A glutamate on a loop of the target, a bacterial polymerase nucleotidyl transferase domain-containing protein, offered its charge to the heavy chain of an antibody Fv. The rest of the site took in a hydrophobic patch, a helical stretch and the C-terminal tail.

Target sequence: MQKKLSSSVKIFYPQYSKEEVLEKIREALPQLSENLPLVLVVLFGSYAKGNFTAFSDIDLLVVYEDPIREDAFKIVKKSIRLRGLEPHVYSLSEFKEMENTISKMIENGVIILDKTK

Starting Fv: VH: QVQLVQSGAEVKKPGSSVKVSCKASGYTFTDYDISWVRQAPGQGLEYLGIIRIETGFTNYNEKFKGRVTITADKSTSTAYMELSSLRSEDTAVYYCAREKSGDVEVEDPSNVWGQGTMVTVSS VL: DVVMTQSPLSLPVTLGQPASISCRSSQSNKFLQKFISRYWFQQRPGQSPRRLIYEASNRDSGVPDRFSGSGSGTDFTLKISRVEAEDVGVYYCMQTVLFDGTFGQGTKLEIK

Structure prediction before any mutation:
Amino acid sequence: MQKKLSSSVKIFYPQYSKEEVLEKIREALPQLSENLPLVLVVLFGSYAKGNFTAFSDIDLLVVYEDPIREDAFKIVKKSIRLRGLEPHVYSLSEFKEMENTISKMIENGVIILDKTK
Amino acid sequence: QVQLVQSGAEVKKPGSSVKVSCKASGYTFTDYDISWVRQAPGQGLEYLGIIRIETGFTNYNEKFKGRVTITADKSTSTAYMELSSLRSEDTAVYYCAREKSGDVEVEDPSNVWGQGTMVTVSS
Amino acid sequence: DVVMTQSPLSLPVTLGQPASISCRSSQSNKFLQKFISRYWFQQRPGQSPRRLIYEASNRDSGVPDRFSGSGSGTDFTLKISRVEAEDVGVYYCMQTVLFDGTFGQGTKLEIK
Repeated sequence: MQKKLSSSVKIFYPQYSKEEVLEKIREALPQLSENLPLVLVVLFGSYAKGNFTAFSDIDLLVVYEDPIREDAFKIVKKSIRLRGLEPHVYSLSEFKEMENTISKMIENGVIILDKTK
Repeated sequence: QVQLVQSGAEVKKPGSSVKVSCKASGYTFTDYDISWVRQAPGQGLEYLGIIRIETGFTNYNEKFKGRVTITADKSTSTAYMELSSLRSEDTAVYYCAREKSGDVEVEDPSNVWGQGTMVTVSS
Repeated sequence: DVVMTQSPLSLPVTLGQPASISCRSSQSNKFLQKFISRYWFQQRPGQSPRRLIYEASNRDSGVPDRFSGSGSGTDFTLKISRVEAEDVGVYYCMQTVLFDGTFGQGTKLEIK
């Protein structure tokens, strides 16, 4: 659905600020970590850039330790209860295979968690 | 006192396998990673891989093409590195080293190395 | 595959003089460069390696303050402000990116 009403004077405000999104994700990480062995969490897209609108998705990269988990996406959605959350969930091996594609998507991302050091 | 003590020197024939042990003491074994590094005589350091003790997650240097296996036994605080299908160019000193796990806050972030294990591969 | 290039490979230094060793990562992906962790190691003759610098600029415990690390992105440097006789050995840079570790070739530091 088109979220922008270019011919309208109606103004729609985002439900969350960027700071609010970051805080809610950080609060959810401990429980998420108990159910999925996290490696990397990155906020990207319009929320990371600060140019989001009322209709913007909250784009979140989540990378977890191998092997592939069929329930990984569901675990992330259940653990991070944010309206409009759009998780991009990969095992570390999957992430490495798609590195070039994903790196362009998240170039200006905000790193929330990094356990690869 | 934090310590990593490795198993003794080994002499192996080509085509066989070697398993080097690394016994940790003086710290909480599951709070850290163990990495493995080798050094051929007169040469530089070469990274083999890492194990995150808490989860058992491993990552290996691609150059070894599945010949390396890193494991750990939490009950004995011991890490292991096994290298299979040995070749003469695998002759090296093999080191284990303790590393801080990612950005996890630990009381002692210091890097600690074992004494090294000489593995000689000769026909 | 990432290559770490050290310069110089041989470093003869007069006692009390400064020394500098540079390291460059071949990592070209600008996003992955944010995940580069940067380390310096010393290996004295006949000894196991010893970490001097972690996360680009932090000295490990017991490392003299004449050693300093700096750098970001793909370029990083180890400096010794005043070389002492005990500094003889081989110095290695290392990076890690997403659990993948790579050492430089080593720099042999000698006293002239």

Every structure and outcome here was computed, and no affinity was measured. Numbering runs sequentially along each chain rather than by an antibody scheme. Binder residues are marked VH or VL, and unmarked residues are the target's.

At the start, VH CDR2 gathered around that glutamate, Glu65, while VL CDR1 and CDR3 covered the helical stretch and the hydrophobic side chains of Val39, Leu40, Leu92, Phe95 and Ile111.

## VL F99Y

In the presence of VL F99Y, predicted binding appeared unaffected. Either ring lay against Val39, Leu92 and Thr116, so there seemed to be room for a hydroxyl but no reward for it. The start remained the running best.

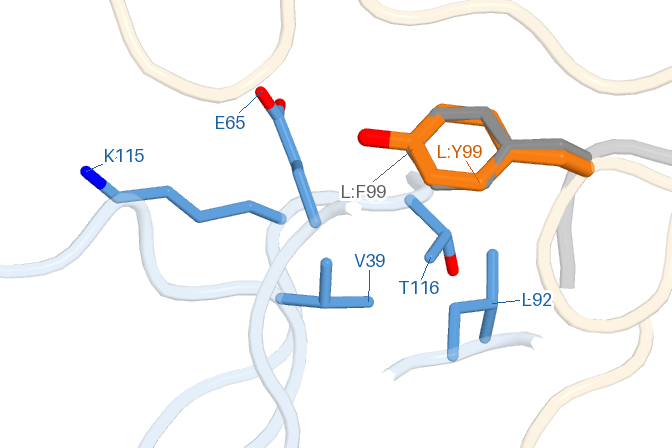
VL F99Y is shown with the old side chain gray, the new one orange, and target residues including Val39, Leu92 and Thr116 blue. Each close-up shows one of several predicted models, with close polar atoms joined by dashes; a bond that most other predictions lack is treated as absent in the text.

## VL F35G

Modelled binding after VL F35G was weaker. The phenylalanine had rested against Leu40, Ile111 and Asp114, whereas glycine only grazed Asp114 and Lys117. Removing the ring probably uncovered hydrophobic surface, and the mutant was dropped.

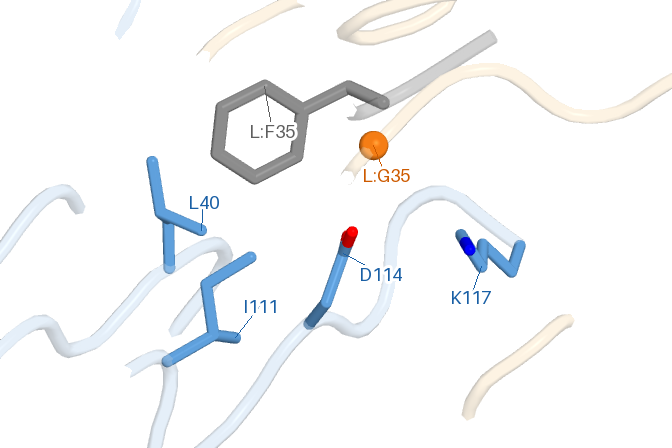
VL F35G is shown with the target's Leu40, Ile111, Asp114 and Lys117.

## VL V97H

VL V97H left the predicted hold on the target tighter. Valine at this CDR3 position had made no consistent contact, but histidine reached helical Glu99 and hydrogen-bonded to it. Offering the carboxylate a donor is the likely explanation, although VL CDR1 contacts also shifted, with VL Asn29 exchanging Ser103 for Asn100. This became the running best.

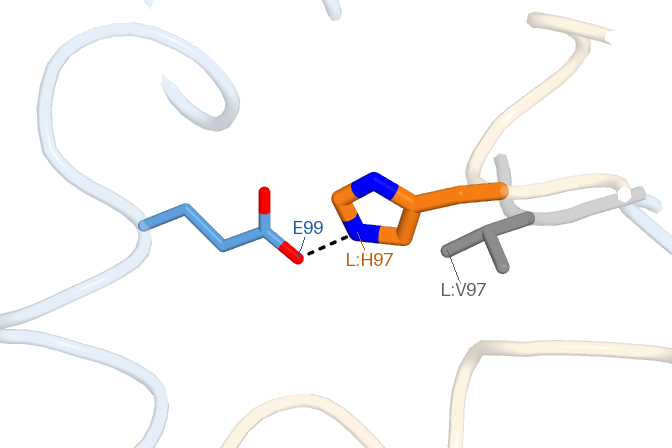
VL V97H is shown with the target's Glu99.

## VH S101V

The VH S101V mutant gained computed affinity. Serine in CDR3 had only brushed Lys117, while valine settled against Lys115. A lysine has a long aliphatic stem, which may suit a small nonpolar neighbour. The substitution was carried forward with VL V97H.

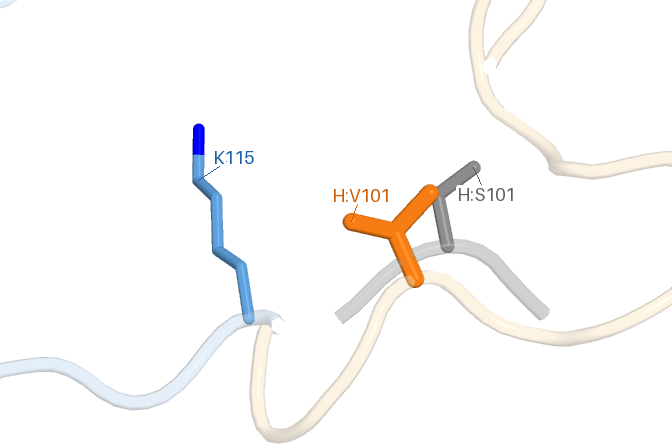
VH S101V is shown beside the target's Lys115.

## VL L98F and VL F99Y

With VL L98F and VL F99Y present, predicted binding appeared diminished. VL Phe98 added Leu40 and Leu92 and stopped packing against Lys96, though its backbone bond there survived. VL Tyr99 added a hydrogen bond to the Lys115 backbone. Since the tyrosine alone had been neutral earlier, suspicion falls on the bulkier VL Phe98 or on the pairing of rings. Neither was kept.

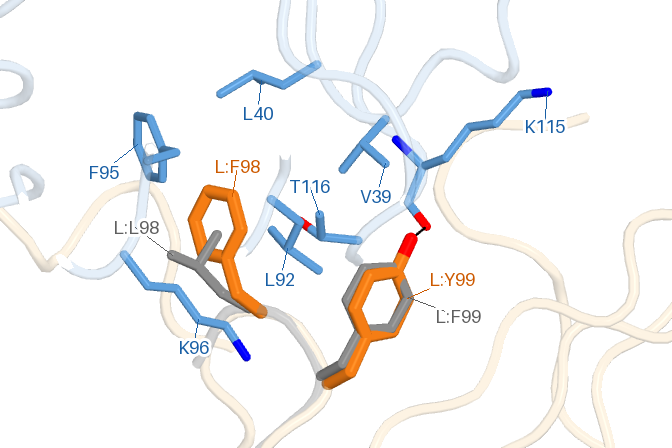
VL L98F and VL F99Y are shown with target residues including Leu40, Leu92, Lys96 and Lys115.

## VH F57K

Predicted binding after VH F57K was much weaker. Phenylalanine had spanned Glu65 and Leu92; lysine kept Glu65, left Leu92 and bonded to the Asp66 backbone. A positive charge near an acidic loop looks attractive, but VH Arg52 lost its salt bridge to Glu65, and VH Thr55 lost its hydrogen bond and packing there. That disruption probably sank the mutant.

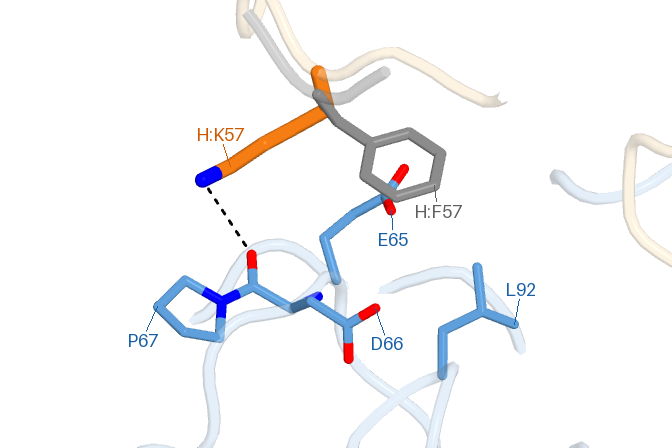
VH F57K is shown with the target's Glu65, Asp66, Pro67 and Leu92.

## VL K34Y and VL H97T

VL K34Y with VL H97T left the modelled hold far looser than that of the running best. VL Lys34 had bonded to the Glu107 backbone and to Lys117, and VL His97 to Glu99. The mutant could not be placed reliably on the target, so there were no new contacts to interpret, and it was discarded.

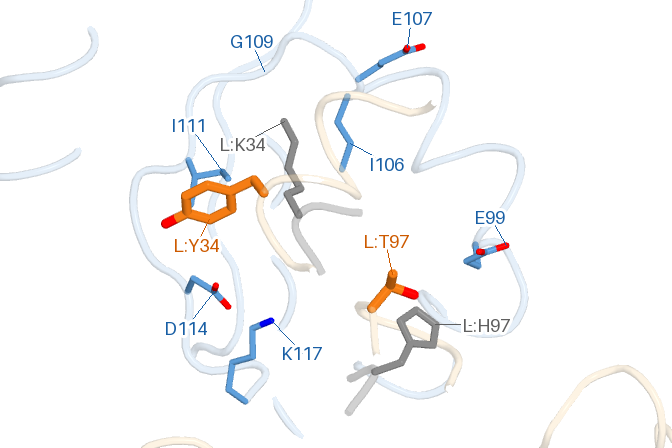
VL K34Y and VL H97T are shown with target residues including Glu99, Glu107 and Lys117.

## VH V101E

The VH V101E mutant kept about the same predicted affinity. A salt bridge to Lys115 replaced valine's packing, while that lysine came close to the like-charged VH Arg52. Apparently either way of engaging Lys115 could serve. Valine stayed.

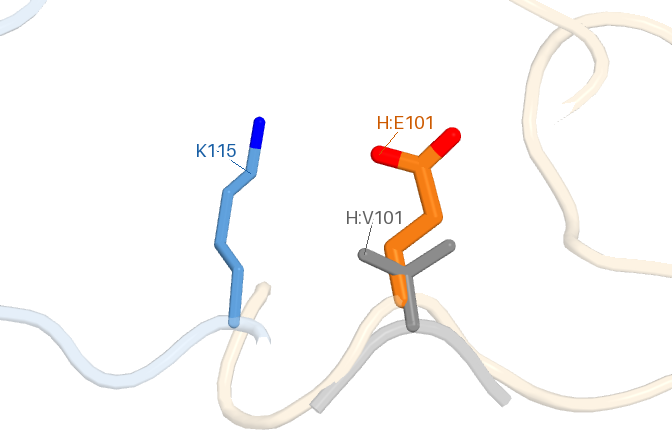
VH V101E is shown beside the target's Lys115.

## VH R52Y and VL S37D

In the presence of VH R52Y and VL S37D, computed binding appeared sharply diminished. Tyrosine still hydrogen-bonded to Lys115 but gave up arginine's salt bridge to Glu65. The aspartate sat more closely against Lys117 than serine had. The lost bridge is the plausible cause, though neither substitution was tested alone, and both were dropped.

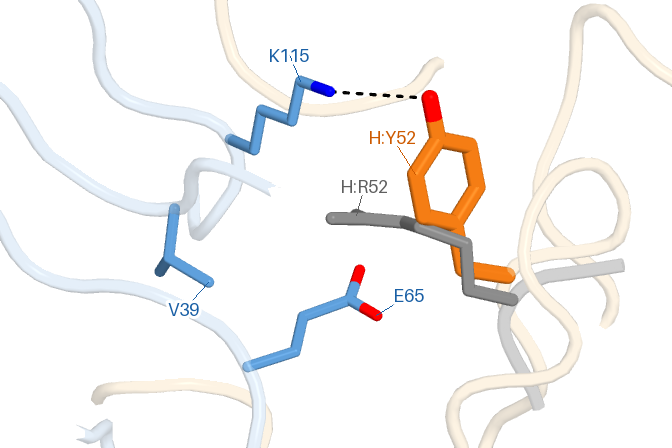
VH R52Y is shown with the target's Val39, Glu65 and Lys115.

## VH F57M and VL F31Q

Predicted binding after VH F57M and VL F31Q was about the same. Methionine retained Glu65 but lost Leu92, and glutamine lay against Lys104, where VL Phe31 had only skimmed Asn100. The polar bonds to Glu65 survived. Each substitution may have been harmless, or they may have offset each other; the running best stood.

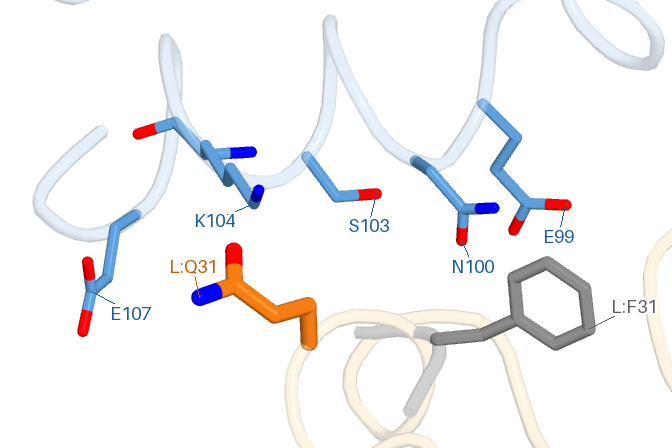
VL F31Q is shown with target residues including Asn100 and Lys104.

## VL L32F

VL L32F left the expected hold essentially as it was. Leucine had made glancing contact with Glu99 and Ser103, and the ring leaned on Glu99 and Asn100. Such polar surface probably offers a larger hydrophobe little benefit. The substitution was not kept.

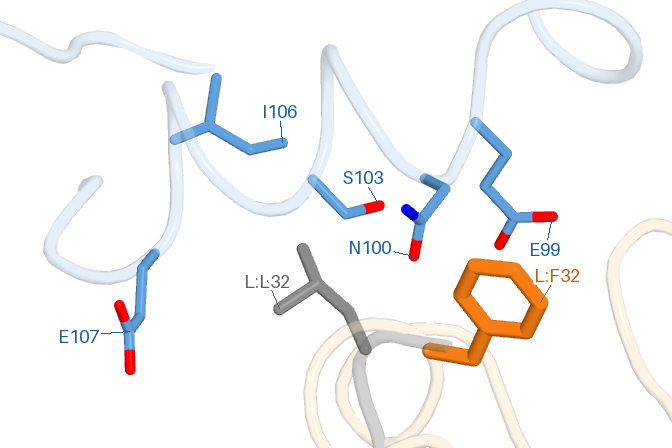
VL L32F is shown with target residues including Glu99, Asn100 and Ser103.

## VH G102Y and VH D103E

The mutant carrying VH G102Y and VH D103E lost predicted affinity. Both original residues had paired backbone to backbone with the tail, glycine with Lys117 and aspartate with Asp114. The larger side chains spread along the tail, and glutamate bonded to the Asp114 backbone, but the main-chain pairing disappeared and VH Val101 and VH Val104 came off Lys115. Added bulk may have unseated the loop, and the pair was set aside.

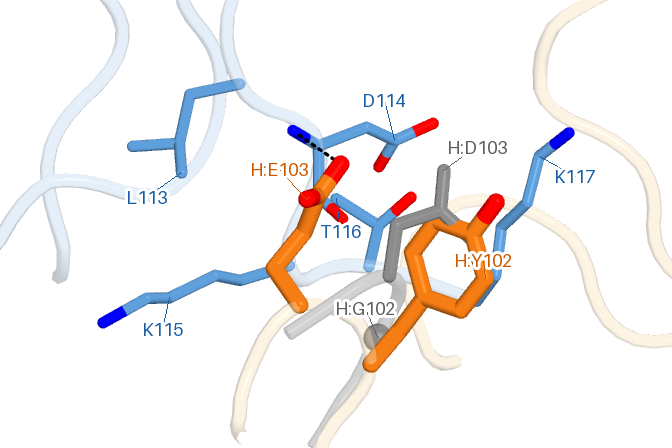
VH G102Y and VH D103E are shown with the target's Leu113 through Lys117.

## VH T55V

With VH T55V present, modelled binding appeared greatly diminished. Threonine had nestled against Glu65 and hydrogen-bonded to it, whereas valine scarcely reached it. The two are nearly the same shape, which points to the hydroxyl, although VH Val101 and VH Val104 also lost Lys115. Threonine stayed.

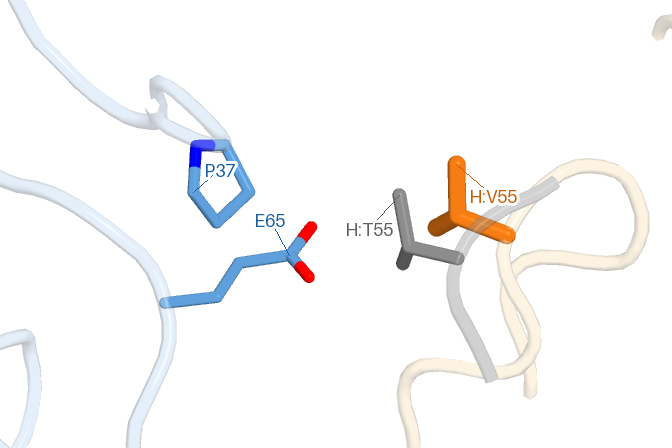
VH T55V is shown with the target's Pro37 and Glu65.

## VL K34Y

Computed binding after VL K34Y alone was about the same. Tyrosine traded the bond to the Glu107 backbone for one to Asp114, lay against Ile111 and Lys117, and preserved the main-chain bond to Lys117. The earlier double mutant therefore probably suffered from VL H97T, alone or in combination. Lysine was retained.

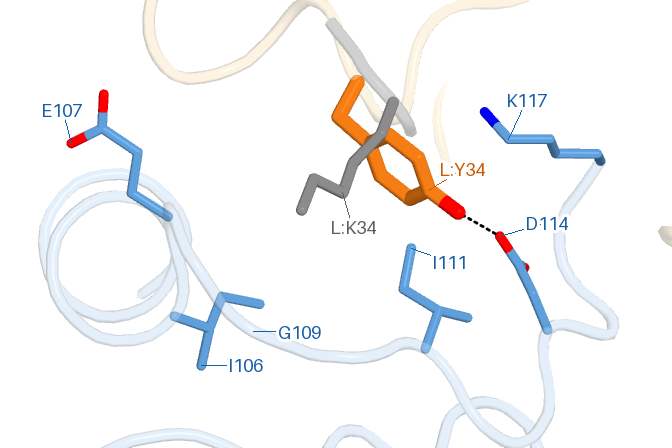
VL K34Y is shown with target residues including Glu107, Ile111, Asp114 and Lys117.

## VH F57I

VH F57I left the predicted hold far looser. Isoleucine touched Glu65 but not Leu92, VH Thr55 stopped packing against Glu65, and VL Asp100 lost its salt bridge to Lys96. The methionine mutant had also lost Leu92 without a net penalty, so the wider disturbance may have mattered more. Phenylalanine stayed.

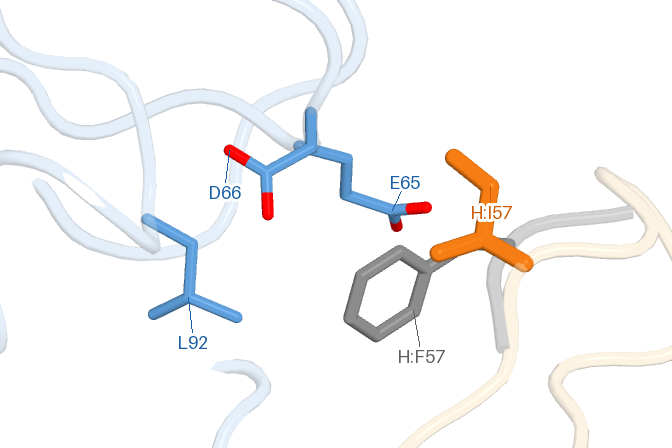
VH F57I is shown with the target's Glu65, Asp66 and Leu92.

## VH G102S and VL L32T

The mutant carrying VH G102S and VL L32T gained predicted affinity. In place of glycine's main-chain bond to Lys117, serine bonded to the backbones of Asp114, Thr116 and Lys117 and fitted against Lys115 and Lys117, although VH Asp103 lost its main-chain pairing with Asp114. Threonine met Glu99 more fully than leucine had. The serine's bonds are an appealing explanation, but neither substitution was isolated. Both were carried forward.

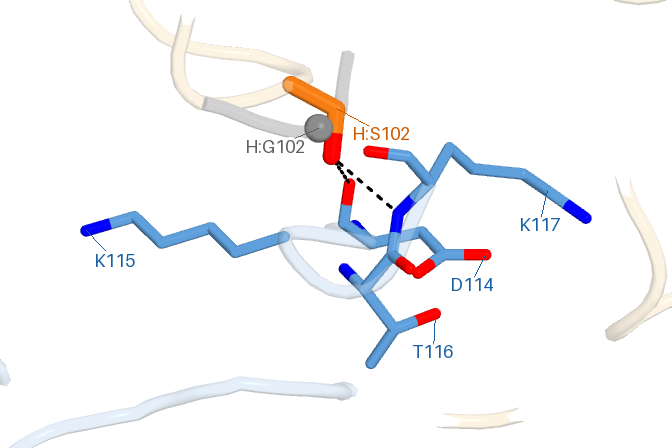
VH G102S is shown with the target's Asp114 through Lys117.

## What the predictions favor

The best design overall combined VH S101V, VH G102S, VL L32T and VL V97H, and was predicted to bind far better than the start.

Final Fv: VH: QVQLVQSGAEVKKPGSSVKVSCKASGYTFTDYDISWVRQAPGQGLEYLGIIRIETGFTNYNEKFKGRVTITADKSTSTAYMELSSLRSEDTAVYYCAREKVSDVEVEDPSNVWGQGTMVTVSS VL: DVVMTQSPLSLPVTLGQPASISCRSSQSNKFTQKFISRYWFQQRPGQSPRRLIYEASNRDSGVPDRFSGSGSGTDFTLKISRVEAEDVGVYYCMQTHLFDGTFGQGTKLEIK

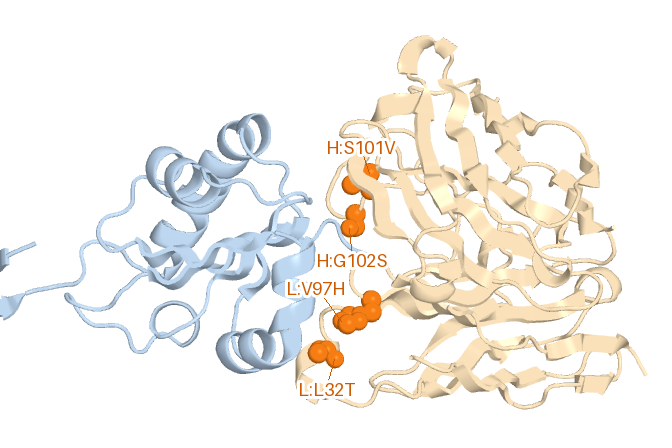
The final complex is shown with the target pale blue, the binder pale orange and side chains that differ from the start as orange spheres.

At Glu65, the predictions favor a positive charge at VH 52, a hydroxyl at VH 55 and phenylalanine at VH 57, where methionine was tolerated in a double mutant. Over the hydrophobic patch they favor a ring at VL 35, leucine at VL 98 and either phenylalanine or tyrosine at VL 99. Along the helical stretch they favor histidine at VL 97 as a partner for Glu99, with VL Asp100, never itself varied, facing Lys96. Against the tail they favor a side chain at VH 101 that engages Lys115, and a small serine at VH 102, tested only together with threonine at VL 32.

They argue against lysine or isoleucine at VH 57, removing polar partners from Glu65 or Glu99, stripping the ring from VL 35, and enlarging VH 102 and VH 103 together. Extra contact was generally a poor trade when it cost the hydrogen bonds and salt bridges around Glu65 or the main-chain pairing along the whole tail.